# Editing an antibody Fv against a BP74 N-terminal domain-containing protein

The antibody covered a surface made mostly of loops on its target, a BP74 N-terminal domain-containing protein from Pseudomonadota. One long loop, mixing charged and hydrophobic side chains, supplied much of the site, with neighbouring loops, strands and a little helix completing it.

Target sequence: MTENAYFAFWQASPDGIVNTFFFKLTDPAKIAEARAILADTSLIRRHVHGTIRQSRVAYNPNWSFHIDPESVGFFERQIEVCDANMAHIDSRLDEVGGSFLPRSFWCPWSSAIAAEVTHLVEPETEKLKI

Starting Fv: VH: QVQLVQSGAEVKKPGASVKVSCKASGYTFTEYVINWVRQAPGQGLEWMGWIIPEFDVTDYAQKVQGRVTMTADTSTSTAYMDLRSLRSDDTAVYYCARMDTSRSGSGIDVWGQGTTVTVSS VL: DIVMTQTPLSLSVTPGQPASISCKSSQSLVNSYGKTKLYWYLQKPGQPPQLLIYEASNRYSGVPDRFSGSGSGTDFTLKISRVEAEDVGIYYCMQTLDSPYTFGQGTKVEIK

Predicted starting complex, target first:
């Protein structure tokens, strides 16, 4: 049985502003991995990567794009070639997949998975409740 | 010490393919990006693309898009560049080069010795 | 694509004299973290390129202090305070801000 789970990660910008991004997982193994990371307090920074899709989804209301649920992974080492701030992505979204963030691959090193929010998402609409 | 050792020179006919290897040693292969850069005789440097071995993600220059495949074998710490449908203007020295992409990193800092590929009829 | 323009394309220098190479980019090379993604390389005859300066102004390990980089935004300069025989070769600037990564045309430096 496949059930969707929804998570948040935050990203600090150089200005000290912290933004929140919501993402969906559909793979039971990835859901289990995300939950294990959140439960293990010895892992202080757990970064999230994936492929950007240039459409708005109801569970990620702050941004005009989302991460493909099937592309999500977790990483620890900085790789600058795919690193960007989510606000910067939003301002350059039409360039994503070309010269900016080739292949639409995003590996925000300043990100950290923060919480599971599945209980805040309406199942039928996928809308994030306040 | 940090070293990239490339495969030997190749002579090819138009329409053929070439696969150049780049074996890394002296560092943790999956922590760095591998770039491929070529230089035609008497010409400047031309970036061809990169591969991120950790994620198996590539980006190619538009000029070679569709003809090139870059791969990495993390078990042998070896990167490969496969260029197909060769033309005479693909004659060049091909370099692999390591890129330190940490925030304080030095960028492309270590180069292989180069592989001469000659395409002639 | 970000165009990198070097001047001069050729430079003949008396040993012990200074040299200066300009690199201009078609757009700012400053990324969202405030880092300038501009690099300088020297390619000595018969050798692969070697890194001299990273992020516009930082000397790479082992590079003599007679080499210095400066500039910001779109205008960059590599200076050699006293040119030596071993400095002969072709100098390239390169950007890694956006794909594709691009090089300047190269500046050939010779001893007069």
């Amino acid at each position: 049985m496949t059930e969707n789970a929804y998570f948040a990660f935050w990203q600090a910008s150089p200005d000290g502003i912290v933004n929140t991004f919501f993402f969906k997982l559909t793979d039971p193994a990835k859901i289990a991995e995300a939950r294990a990371i959140l439960a293990d307090t010895s892992l202080i920074r757990r970064h999230v990567h994936g492929t950007i899709r240039q459409s708005r989804v109801a569970y990620n209301p702050n941004w005009s794009f989302h991460i493909d649920p099937e592309s999500v992974g977790f990483f620890e080492r900085q790789i600058e070639v795919c690193d960007a701030n989510m606000a910067h992505i939003d301002s350059r979204l039409d360039e994503v997949g070309g010269s900016f963030l080739p292949r639409s691959f995003w590996c925000p090193w300043s990100s950290a998975i923060a919480a599971e929010v599945t209980h805040l998402v309406e199942p039928e609409t996928e809308k994030l409740k306040i | 010490q940090v070293q990239l050792v490339q495969s030997g020179a190749e002579v090819k006919k138009p329409g053929a393919s070439v696969k150049v290897s780049c074996k890394a040693s002296g560092y943790t292969f999956t922590e760095y990006v591998i770039n491929w850069v070529r230089q035609a005789p008497g010409q400047g440097l031309e970036w061809m693309g990169w591969i991120i071995p950790e994620f198996d993600v590539t980006d190619y220059a538009q000029k070679v898009q569709g003809r090139v495949t870059m791969t990495a074998d993390t078990s042998t710490s070896t990167a490969y560049m496969d260029l197909r449908s060769l033309r005479s203007d693909d004659t060049a020295v091909y370099y692999c080069a390591r890129m330190d992409t940490s925030r304080s990193g030095s960028g492309i800092d270590v180069w292989g010795q180069g592989t001469t590929v000659t395409v002639s009829s | 694509d970000i165009v990198m323009t070097q001047t001069p394309l050729s430079l003949s220098v008396t040993p012990g004299q200074p040299a200066s190479i300009s690199c201009k980019s078609s757009q700012s090379l400053v990324n969202s973290y405030g880092k300038t993604k501009l690099y300088w390389y020297l390619q000595k005859p018969g050798q692969p390129p070697q890194l001299l300066i990273y992020e516009a102004s930082n000397r790479y390990s082992g590079v003599p202090d007679r080499f210095s980089g400066s500039g910001s935004g779109t205008d960059f300069t590599l200076k050699i305070s006293r040119v030596e025989a071993e400095d002969v070769g072709i100098y390239y600037c390169m950007q890694t801000l956006d794909s594709p990564y691009t090089f300047g045309q190269g500046t050939k430096v010779e001893i007069k």

Binder residues carry H: or L: for the heavy or light chain, and target residues have no prefix. Numbering runs sequentially along each chain. All structures and binding effects here came from prediction, and none was measured at the bench.

## 1. L:D98F

L:D98F left the predicted hold on the target about as it was, so the starting design remained the current lead. In CDR-L3, the aspartate had formed a salt bridge with R92 and rested against S99. Phenylalanine kept only the S99 contact, and L:S32 came away from H88. The salt bridge appeared dispensable.

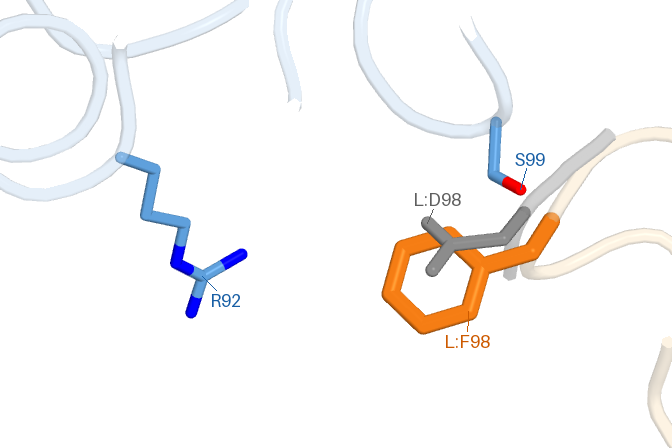
L:D98F beside R92 and S99, with the old side chain gray, the new one orange and target residues blue. Dashes in these pictures mark polar contacts in a single prediction; the text goes by what most predictions agree on, which may be fewer bonds.

## 2. L:S32Y

For L:S32Y, the prediction was enhanced binding, and this design became the current lead. Both residues met the helical H88 from CDR-L1, so the contacts alone did not explain the gain. An aromatic ring plausibly offered the histidine a broader surface.

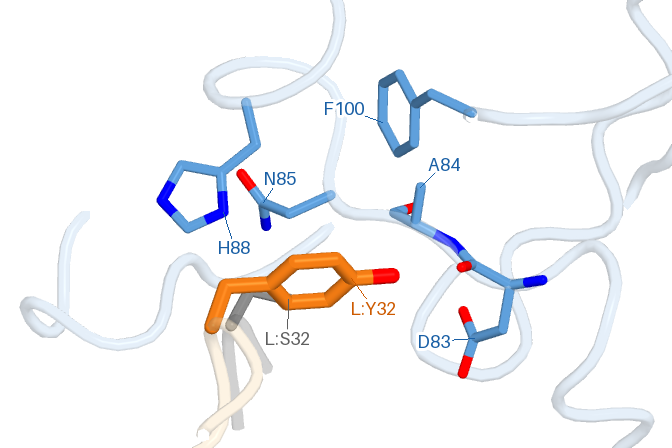
L:S32Y with H88, N85 and nearby target residues.

## 3. H:D59E

H:D59E gave weaker computed binding and was dropped. Either acid lay against P102 from CDR-H2. With charge and partner unchanged, the cause was unclear, though the extra methylene may have fitted poorly.

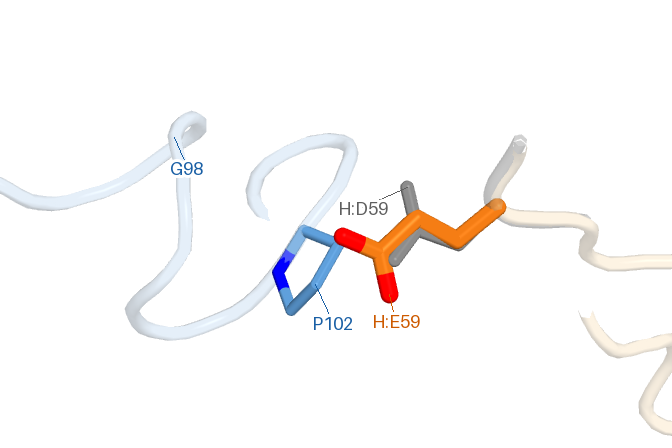
H:D59E beside G98 and P102.

## 4. H:V33K

With H:V33K, modelled engagement of the target waned sharply, and the edit was discarded. The CDR-H1 valine had made a hydrophobic contact with V81. The lysine design could not be placed reliably, but a long, charged side chain was probably costly at this nonpolar spot.

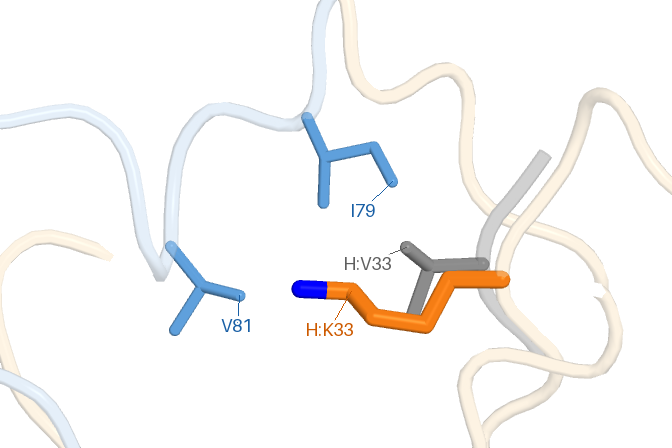
H:V33K with I79 and V81.

## 5. H:F55N

H:F55N was predicted to reduce affinity relative to the current lead. The CDR-H2 phenylalanine had nestled among H49, F75, I79 and F105, a largely aromatic and hydrophobic patch. Small, polar asparagine only grazed F105, presumably leaving the patch poorly covered.

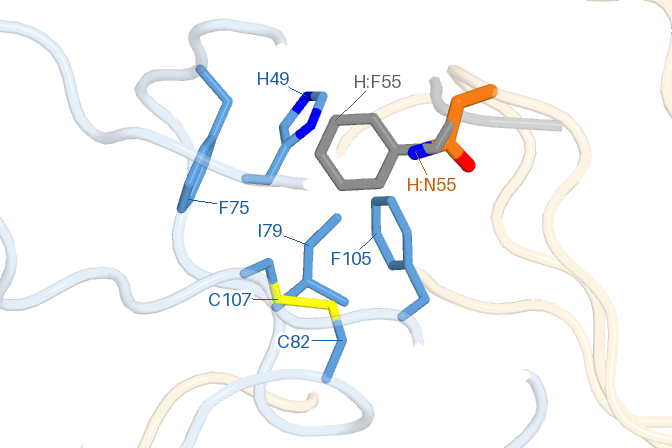
H:F55N among H49, F75, I79 and F105.

## 6. H:F55L

In silico, affinity also declined with H:F55L, so phenylalanine stayed. Leucine retained F105 but lost H49, F75 and I79. Taken with the asparagine result, this suggested that hydrophobicity alone was insufficient and that the ring's reach and flat shape mattered.

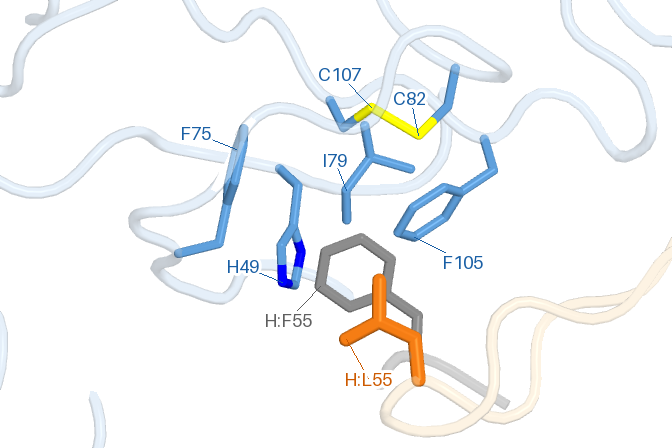
H:F55L among H49, F75, I79 and F105.

## 7. H:T101E

H:T101E left the modelled grip much the same and was not kept. In CDR-H3, threonine had touched I79 and shared a backbone-to-backbone hydrogen bond with E80. Glutamate lay against both and exchanged that bond for others to the backbone of E80 and V81. Its charge sat close to that of E80, perhaps cancelling any benefit.

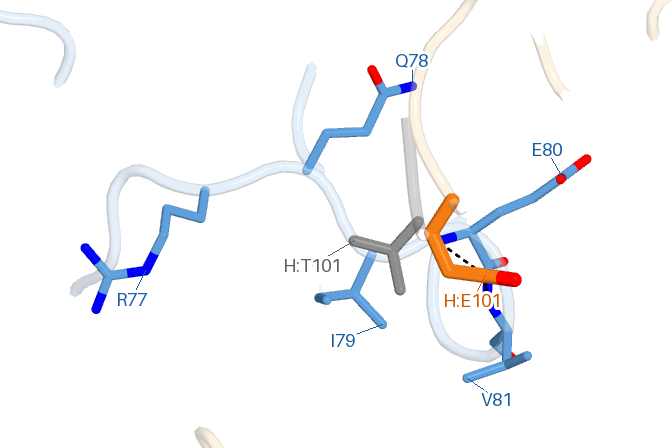
H:T101E along the target loop from R77 to V81.

## 8. H:T58W

The predicted call on H:T58W was stronger binding, making it the current lead. The CDR-H2 threonine had hydrogen-bonded to the target's R103, partly through its backbone. Tryptophan leaned against that arginine instead, and L:Y33 gained a hydrogen bond to the N85 backbone. An indole suits arginine's flat, charged group, and that pairing may have outweighed hydrogen bonds that water could replace.

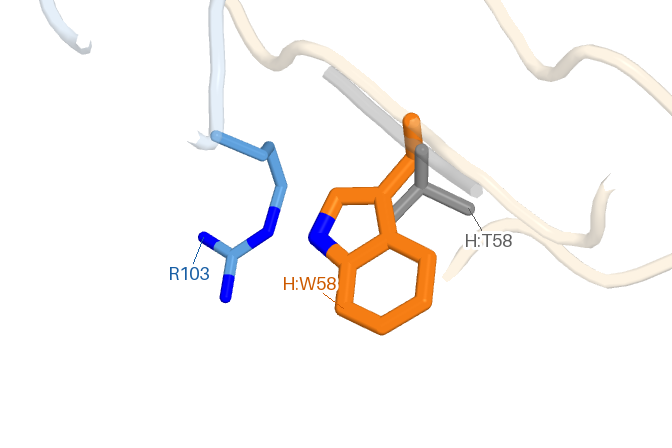
H:T58W beside the target's R103.

## 9. H:R103H

Computed binding was essentially unaltered by H:R103H, and arginine remained. This CDR-H3 residue had made a backbone hydrogen bond to Q78 and a salt bridge with D83. Histidine touched and hydrogen-bonded to Q78, possibly compensating for the lost bridge. Elsewhere, H:F55 lost a contact with C107.

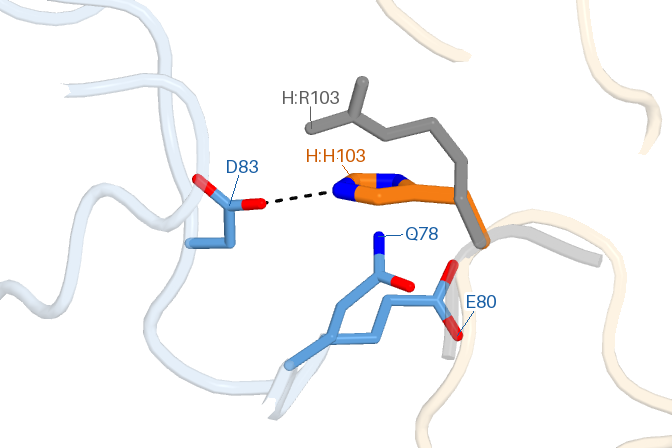
H:R103H with Q78, E80 and D83.

## 10. L:Y32S

Predicted engagement weakened with the reversion L:Y32S, so tyrosine was retained. In the current lead its ring spanned P14, N85 and H88, whereas serine merely brushed H88. H:F55 also lost C107. This supported the idea that the larger side chain helped by covering more surface.

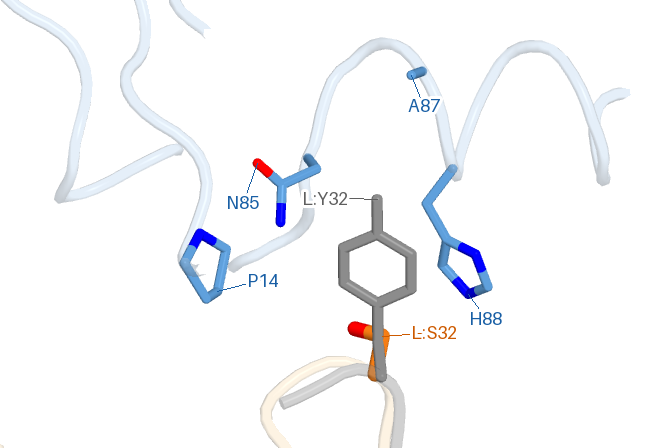
L:Y32S with P14, N85, A87 and H88.

## 11. H:T101D

H:T101D was predicted to enhance affinity and was carried forward. Aspartate preserved the contacts threonine made in the current lead, including packing against I79 and E80 and the backbone pairing with E80, and added a hydrogen bond to the V81 backbone. H:R103 gained packing and a salt bridge with E80, while H:F55 lost I79 and C107, and L:Y33 lost its bond to N85. Being shorter than glutamate, aspartate may have reached the loop backbone without crowding the charge on E80.

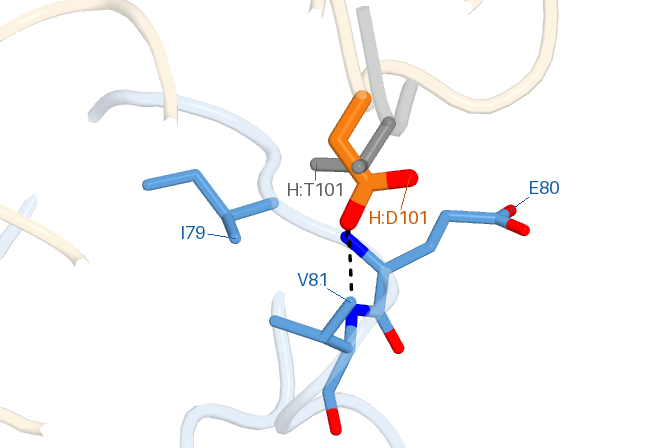
H:T101D beside I79, E80 and V81.

## 12. L:Y33R

In silico, the affinity of L:Y33R fell below that of the current lead, and tyrosine stayed. This CDR-L1 ring had rested on P14. Arginine kept that contact and added packing with W109, a salt bridge with D83 and a hydrogen bond to S110.

Elsewhere, H:E54 paired with R77, H:R103 met W109 and L:Y32 bonded to D83, but H:R103 gave up E80 and H:F55 lost C82. Those losses may have cost more than the new contacts returned.

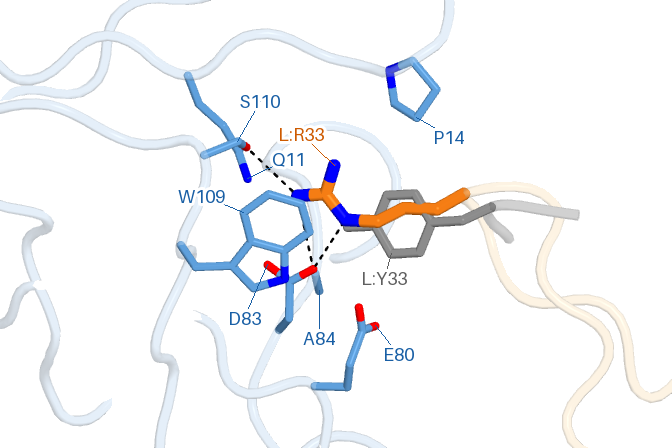
L:Y33R with P14, D83, W109 and S110.

## 13. L:S99D

L:S99D left the expected hold roughly unchanged and was not adopted. The CDR-L3 serine had scarcely reached the target's S99, and aspartate only skimmed S99 and P102. The position seemed too peripheral for the added charge to matter.

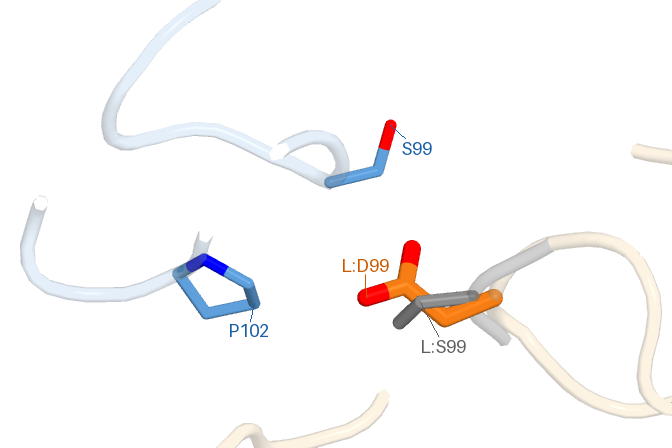
L:S99D near the target's S99 and P102.

## 14. H:V57L

For H:V57L, the prediction was reduced binding, so valine remained. It had contacted F105 from CDR-H2, and leucine reached both F105 and the target's R103. H:F55 regained C107, while H:R103 stopped packing against E80. These shifts offered no clear explanation, though compact valine may simply have fitted better.

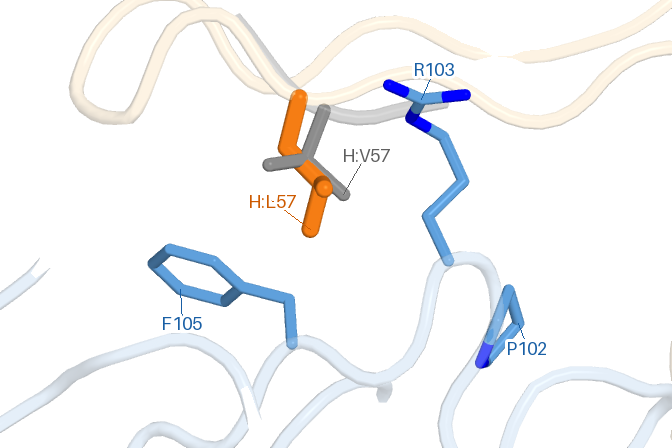
H:V57L beside the target's P102, R103 and F105.

## 15. H:D101G

H:D101G gave about the same computed binding, and aspartate stayed. Glycine kept only the backbone pairing with E80, shedding the packing and other hydrogen bonds. H:F55 regained I79 and C107, H:S102 bonded to Q78, and H:R103 lost its E80 salt bridge. The carboxylate thus appeared inessential. Aspartate's earlier gain may partly have reflected removal of threonine's branched side chain, a benefit that charge repulsion could have offset in glutamate.

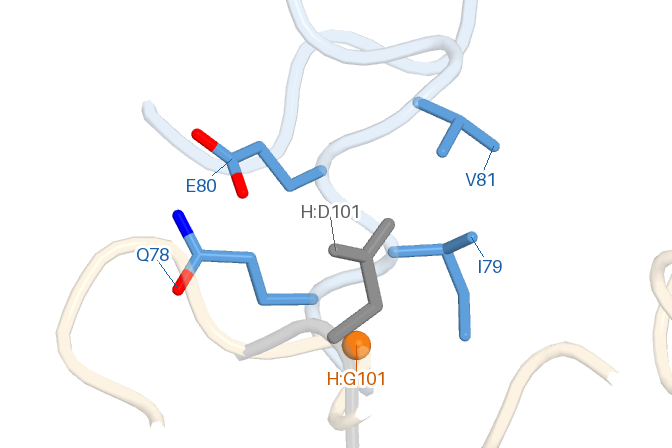
H:D101G along the target loop from Q78 to V81.

## The final design and what the target favors

The best design combined L:S32Y, H:T58W and H:T101D. It was predicted to bind far better than the starting Fv, with a confidently modelled interface.

Final Fv: VH: QVQLVQSGAEVKKPGASVKVSCKASGYTFTEYVINWVRQAPGQGLEWMGWIIPEFDVWDYAQKVQGRVTMTADTSTSTAYMDLRSLRSDDTAVYYCARMDDSRSGSGIDVWGQGTTVTVSS VL: DIVMTQTPLSLSVTPGQPASISCKSSQSLVNYYGKTKLYWYLQKPGQPPQLLIYEASNRYSGVPDRFSGSGSGTDFTLKISRVEAEDVGIYYCMQTLDSPYTFGQGTKVEIK

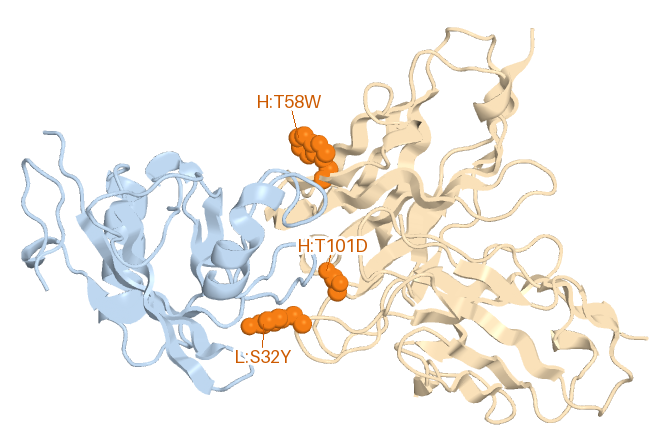
The final complex, with the target pale blue, the binder pale orange and side chains that differ from the start as orange spheres.

The predictions favored a hydrophobic core built on CDR-H2: phenylalanine at H:55 against H49, F75 and F105, compact valine at H:57, and tryptophan at H:58 against the target's R103. H:W50 and H:I52 covered V81 but were never varied. In CDR-L1, tyrosines were preferred at L:32 and L:33, together covering P14, N85 and H88.

Along the long loop, the models favored aspartate or glycine at H:101, paired with the E80 backbone. H:R103 and L:K37 supplied countercharge to this acidic stretch, although histidine was tolerated at H:103.

The predictions argued against lysine at H:33 above all, and also against shrinking H:F55 or L:Y32, lengthening H:V57 or H:D59, and placing arginine at L:33. The CDR-L3 edits made little difference, and extra contacts alone did not ensure tighter predicted binding.